# Interface edits in a minibinder against a Dyadobacter RimI-like enzyme

The target was a ribosomal protein S18 acetylase RimI-like enzyme from Dyadobacter: MNEPIKLIIAGSEAHFEDGKKLFREYAASLPIDLAFQRFEEELDTVREQYGPPSGGLMLAYAGERAVGCAGVRSKGAGIAELKRMYVQPDFRGHKLGKLLLEQSVAIAKDLGYEKLRLDTLASMTGARRLYESFGFEVIPAYYVNPHADAIYMEKVLSDSV

The starting binder had 63 residues: MSPKERQQLKELQEIIKRLRRLAEEMAEVARNDGGSEEGQRELRRLGRRFRVYFLIYLEIAAQ

Co-folded model of the target and the binder:
Amino acid sequence: MNEPIKLIIAGSEAHFEDGKKLFREYAASLPIDLAFQRFEEELDTVREQYGPPSGGLMLAYAGERAVGCAGVRSKGAGIAELKRMYVQPDFRGHKLGKLLLEQSVAIAKDLGYEKLRLDTLASMTGARRLYESFGFEVIPAYYVNPHADAIYMEKVLSDSV
Amino acid sequence: MSPKERQQLKELQEIIKRLRRLAEEMAEVARNDGGSEEGQRELRRLGRRFRVYFLIYLEIAAQ
């Protein structure tokens, strides 16, 4: 059933296997090779990185079909990273991507992180506009990135202004 | 018990263990620092983490 989309946090082995499938689809959709991010190692450790105690993996389901994901993982020092934001082409729209981002921010905050970071390509203006609307701001790169058009963004997750 | 049911039981046992540890931490803070602003802040922090793990528990249990 396509109309009602349910967002969940991954808990079971089956949920994490669905997440890995979507991570592979995400990687295949990109014009760049993710080897510099050790993507194959990440696939082998998805539950460890994106599961309890420190992470969360948001999944969107249409019936039994996993159709979108977003992962939150620790980067240390009170900082989490949002990775692998992906929605299958047939389900794309501002609503599902926005819902996944909203829930990922909420999970990162509830897990106690002070900041949430992501990286994206400067050329992905739609995604960048969405992140900015959630209060993400561009920050300096931590290291020289081999992809010159990559940018880093950060949102502060405080309870108060 | 099927392989699927055994896997679900293992997943439930693991997340319940994490929930129990958080509850124990919350009890300790309440006992030692519950009257202070710092202690109340820590209780809220632990409670938010508990909520995330409880949501995970619910998704496993719904299998």

The site on the target combined a nonpolar patch (I8, I9, P52, P53, I107, L111) with polar surroundings, including S12, E13, R47 and D110. The binder faced it with two helices. All structures and binding effects here were computed by structure prediction, and none was measured. Each variant was built on and compared with the baseline, meaning the best design up to that point. Residues belong to the binder unless labelled as the target's.

## Y53W/I56H

Y53W/I56H was predicted to leave the binder far less able to bind. On helix 2, Y53 had rested on target P52 and P53 and hydrogen-bonded to the latter's backbone, while I56 had touched target I9 and P52. The variant could not be placed reliably. A bulkier ring or a polar histidine may have suited this patch poorly.

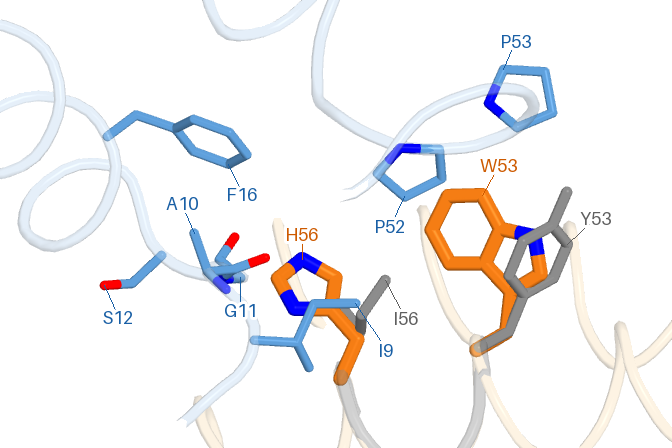
Y53W/I56H overlaid on the baseline pose near target I9, P52 and P53, with old side chains gray, new ones orange and target residues blue. Here and below, any dashes link polar atoms that lie close in one sampled model; some don't hold up in repeat predictions, and the text doesn't count them.

## Q7H/R48F

Checked in silico, Q7H/R48F looked like a major downgrade. Q7 on helix 1 had lain against target E13, and R48 on helix 2 against target D110. No dependable binding mode emerged. Losing a positive charge beside an aspartate could have hurt, but the two edits were not separated.

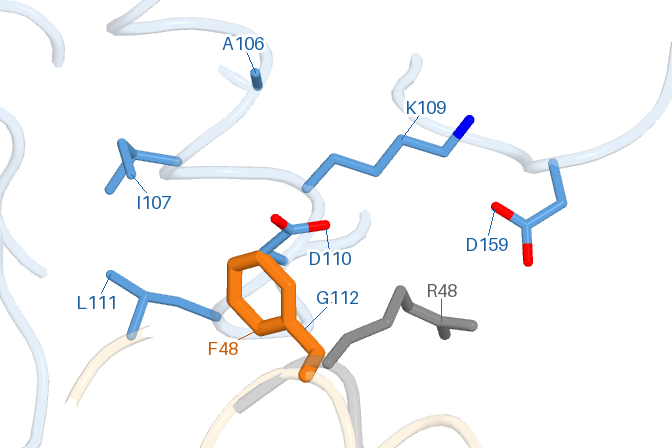
R48F overlaid on the baseline pose near target K109, D110 and L111.

## R51Y/V52K

The predicted binding verdict on R51Y/V52K was much worse. On helix 2, R51 had formed a salt bridge with target D110, and V52 had nestled among target I107, D110 and L111. The new complex was too uncertain to read, but removing an ion pair while pushing a charge toward hydrophobic side chains was plausibly costly.

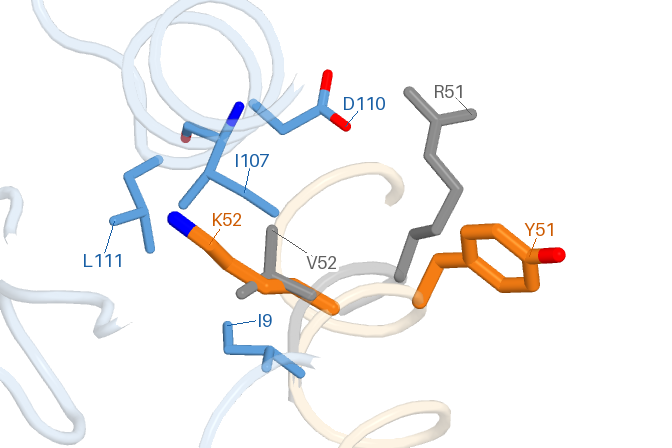
R51Y/V52K overlaid on the baseline pose near target I107, D110 and L111.

## R18Y

With R18Y, the modelled interaction was about as strong as before. Tyrosine at this helix 1 position covered target P52 and P53, as arginine had. Y53 also reached target L111, and L55 reached target I9, but these additions brought no clear benefit and the edit was not kept.

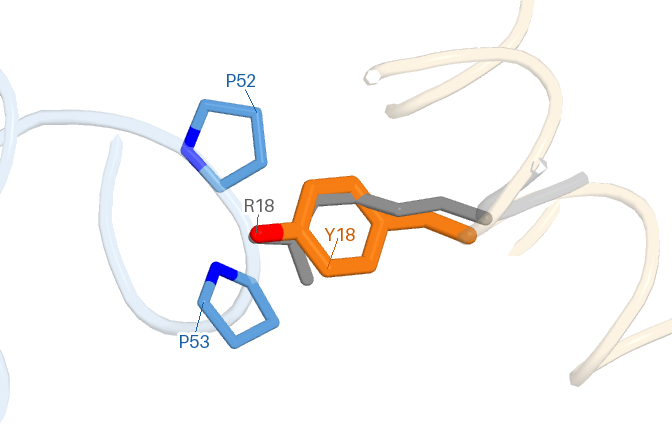
R18Y beside target P52 and P53.

## E11H/I60H

The sequence containing E11H/I60H was predicted to bind more loosely. E11 on helix 1 had touched target S12 and hydrogen-bonded to the backbone of target E13, close to that residue's like charge. H11 instead hydrogen-bonded to target E13 and R47. On helix 2, H60 retained the contact with target G11 and added target S12. However, Q7 lost target E13 and R18 lost target P52, which may have outweighed the gains.

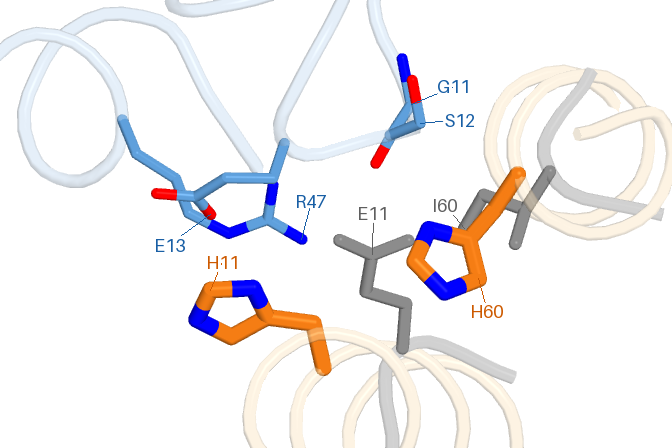
E11H/I60H with target G11, S12, E13 and R47.

## E11T/R48H

E11T/R48H was expected to leave the binder much less able to hold the target, and it yielded no trustworthy placement. Threonine may have been unable to reproduce the hydrogen bond from E11 to the target E13 backbone. Histidine, being mostly neutral, would also offer target D110 less attraction than R48 had.

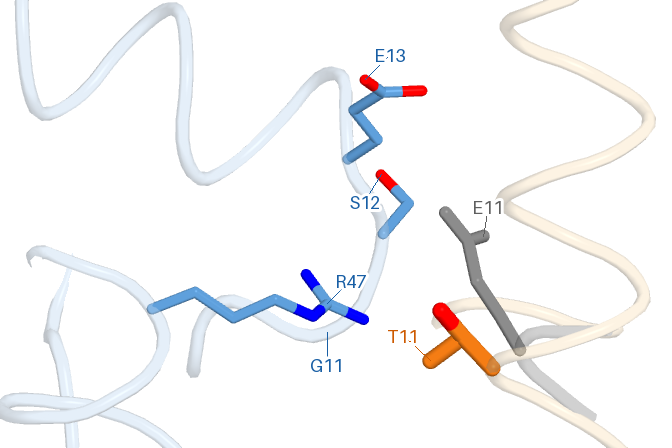
E11T overlaid on the baseline pose near target S12, E13 and R47.

## E11R/E59A

In silico, E11R/E59A looked like a steep downgrade. It reversed the charge facing target S12 and E13 and shortened the helix 2 side chain lying on target I8. Arginine might have been repelled by target R47, but without a credible complex neither edit could be blamed individually.

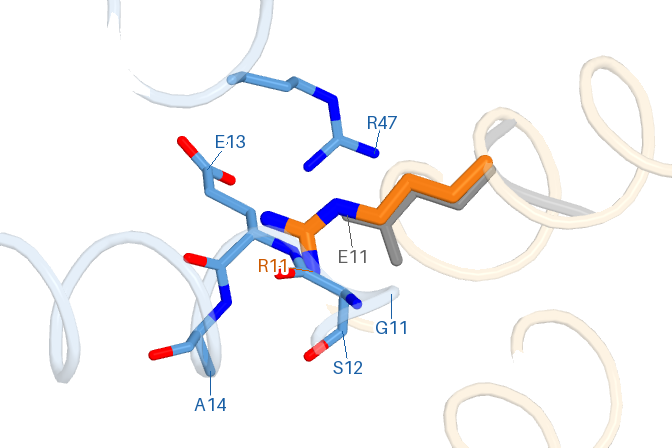
E11R overlaid on the baseline pose near target S12, E13 and R47.

## E59Y

For E59Y, the computed verdict was sharply worsened binding. This edit alone left the binder without a well-defined position on the target. E59 had leaned on target I8, and a rigid aromatic ring may have been too large for that spot.

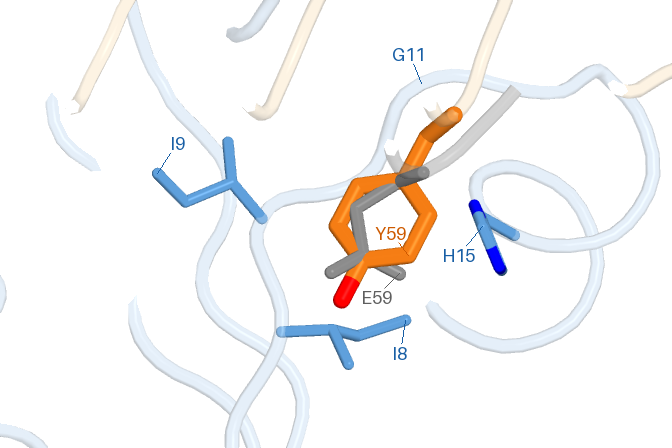
E59Y near target I8, I9 and H15.

## R45S/Y53W

R45S/Y53W severely undermined the predicted interaction, leaving the docking uncertain. R45 on helix 2 had only grazed target D110, whereas Y53 had sat on the target's P52 and P53. Both variants carrying W53 fared badly, which cast suspicion on tryptophan's bulk, although it was never tested alone.

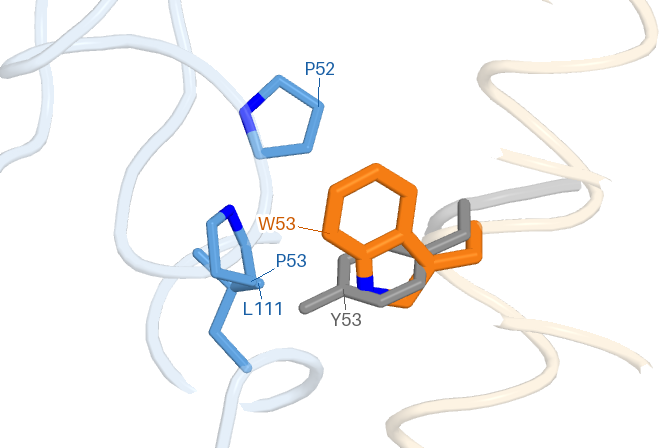
Y53W near target P52, P53 and L111.

## E11D/E59I

The sequence containing E11D/E59I bound far more loosely in the prediction, with no reliable contacts to inspect. It shortened the acid near target S12 and E13 and put a branched side chain beside target I8. Either change could have disturbed the fit, and the starting design remained the baseline.

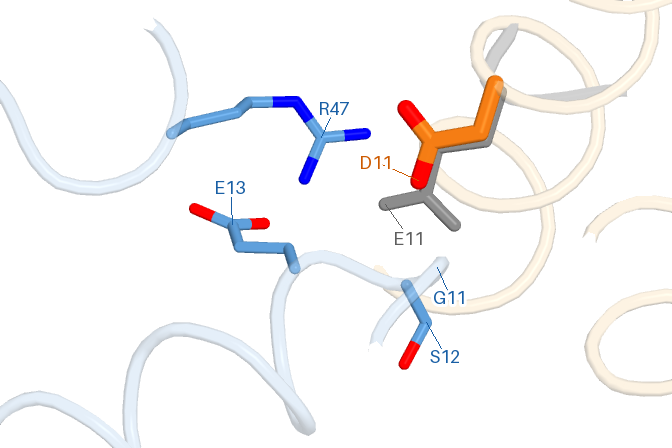
E11D overlaid on the baseline pose near target S12, E13 and R47.

## E11D/R21A

E11D/R21A was predicted to leave the binder better able to bind, and it became the baseline. D11 preserved the contact with target S12 and the hydrogen bond to the target E13 backbone, and added a salt bridge with target R47. I60 also picked up target S12.

Position 21 on helix 1 made no lasting target contact as either arginine or alanine. The shorter acid was therefore the likelier contributor, though alanine's preference for helices could have helped too. The result also pointed toward E59I as the problem in E11D/E59I.

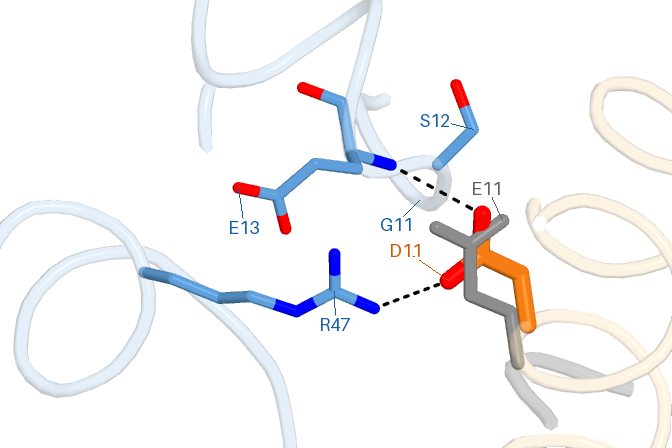
E11D with target S12, E13 and R47.

## R18Y/Y53F

Checked computationally, R18Y/Y53F looked like an upgrade, and both edits were carried forward. Both new rings lay on target P52 and P53. Lacking a hydroxyl, F53 gave up the hydrogen bond to the target backbone, but it reached target L111. Elsewhere, E14 paired with target R47 and I15 touched target P52, as it had at the start, although D11 now sat near the like charge of target E13.

R18Y alone had been neutral on an earlier baseline, so the benefit probably came from phenylalanine suiting the nonpolar patch, or from the two rings together.

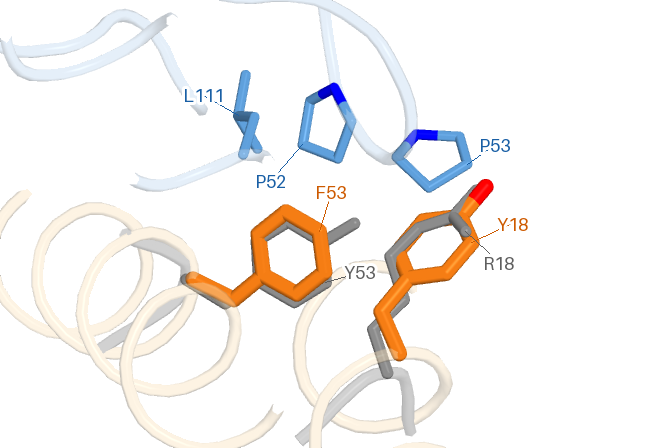
R18Y/Y53F with target P52, P53 and L111.

## Y18M

The predicted binding verdict on Y18M was roughly steady, and the baseline kept Y18. Methionine still covered target P52 and P53, while F53 lost touch with target L111. Arginine, tyrosine and methionine can all lay carbon atoms against proline rings, which may explain the tolerance here.

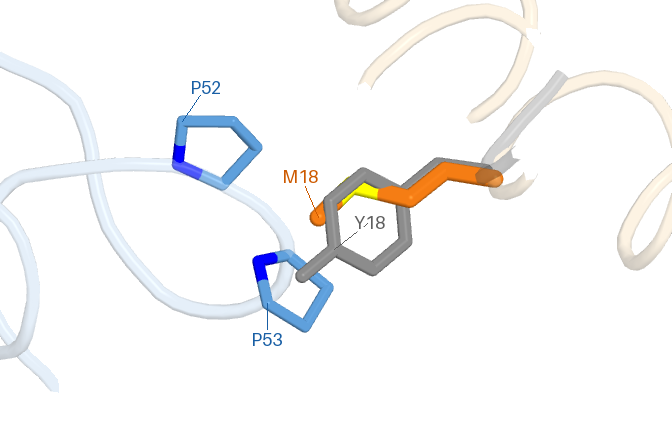
Y18M beside target P52 and P53.

## E14R

E14R left the computed binding essentially undisturbed and was not adopted. On helix 1, the salt bridge from E14 to target R47 gave way to two arginines lying together despite their like charges. That ion pair apparently contributed little, or the new packing made up for it.

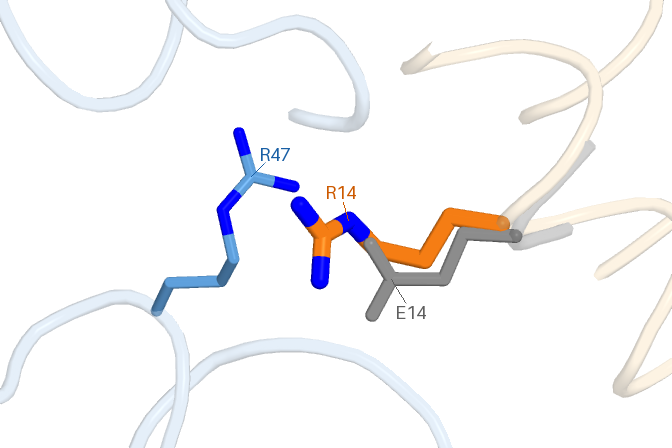
E14R beside target R47.

## E59A

The sequence containing E59A was modelled as binding more tightly and became the baseline. By this stage E59 had a salt bridge with target K6 as well as its contact with target I8. Alanine lost the bridge but kept the contact, and Q63 at the binder's end gained target H15.

A small, helix-friendly residue may have let this end settle better, consistent with the poor showing of variants carrying tyrosine or isoleucine here. It also suggested that arginine had been the trouble in E11R/E59A, though that baseline differed.

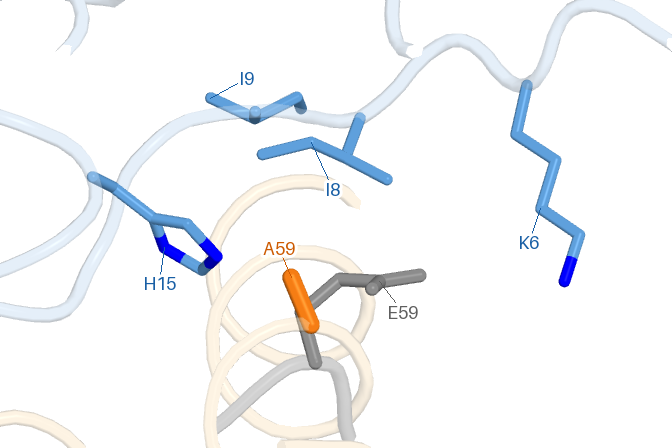
E59A with target K6, I8 and H15.

## Q7K/I60Q

Q7K/I60Q was expected to leave the binder far less able to engage the target. K7 did not maintain the contact Q7 had made with target E13, despite the opposite charges. Q60 still touched target G11 and S12, but Q63 lost target H15. Those losses, or a polar group replacing isoleucine, may have mattered, although the contacts did not fully explain so large a drop.

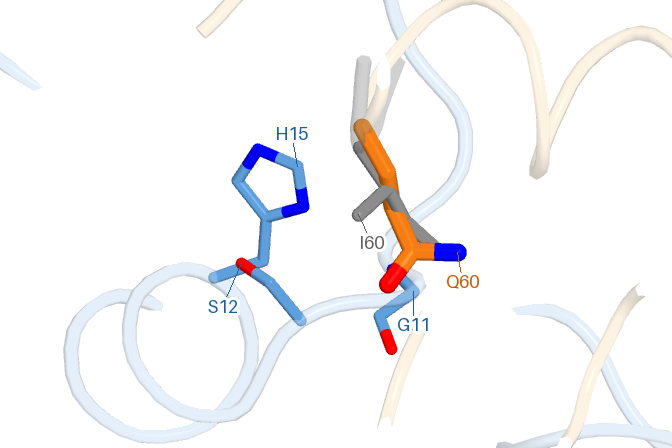
I60Q with target G11, S12 and H15.

## D11Q/I60Y

In silico, D11Q/I60Y looked like a severe downgrade, with no convincing bound arrangement. Glutamine removed the charge that had paired with target R47, and tyrosine may have crowded target G11 and S12, where I60 had rested. Their separate effects could not be told apart.

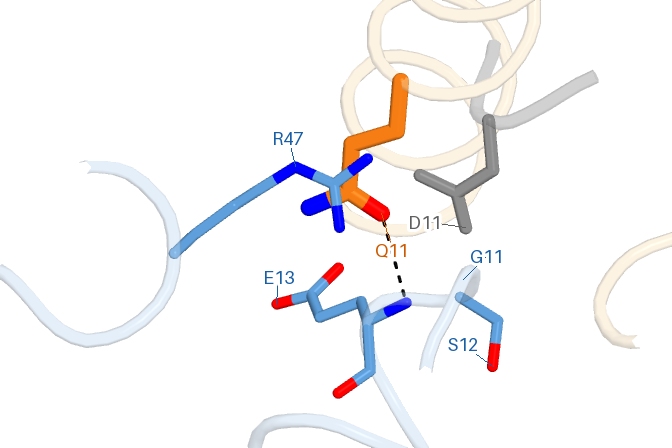
D11Q near target S12, E13 and R47.

## The best design and what the target favored

The best design carried E11D/R18Y/R21A/Y53F/E59A and had a confidently modelled interface, with far better predicted binding than the start: MSPKERQQLKDLQEIIKYLRALAEEMAEVARNDGGSEEGQRELRRLGRRFRVFFLIYLAIAAQ

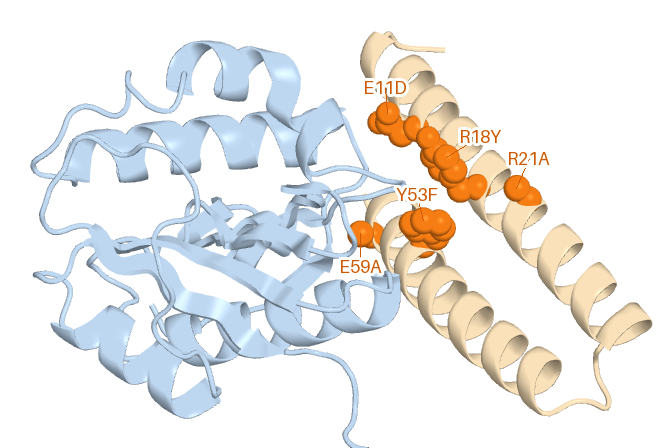
The final complex, with the target pale blue, the binder pale orange and side chains that differ from the start as orange spheres.

The predictions favored a nonpolar face on helix 2, with V52, F53, L55 and I56 covering target I9, P52, P53, I107 and L111. They preferred a small residue at 59 against target I8, and aspartate at 11, linking the target's E13 backbone and R47. The best design also retained Q7, I60, and R48, R49 and R51 around target D110, though none was probed alone. Position 18 accepted several large side chains, and position 14 tolerated a charge reversal.

The clearest thing to avoid was tyrosine at 59. With less certainty, because the edits came in pairs, the predictions also disfavored tryptophan at 53, isoleucine at 59, polar residues at 52, 56 or 60, non-acidic residues at 11, and replacing Q7, R48 or R51.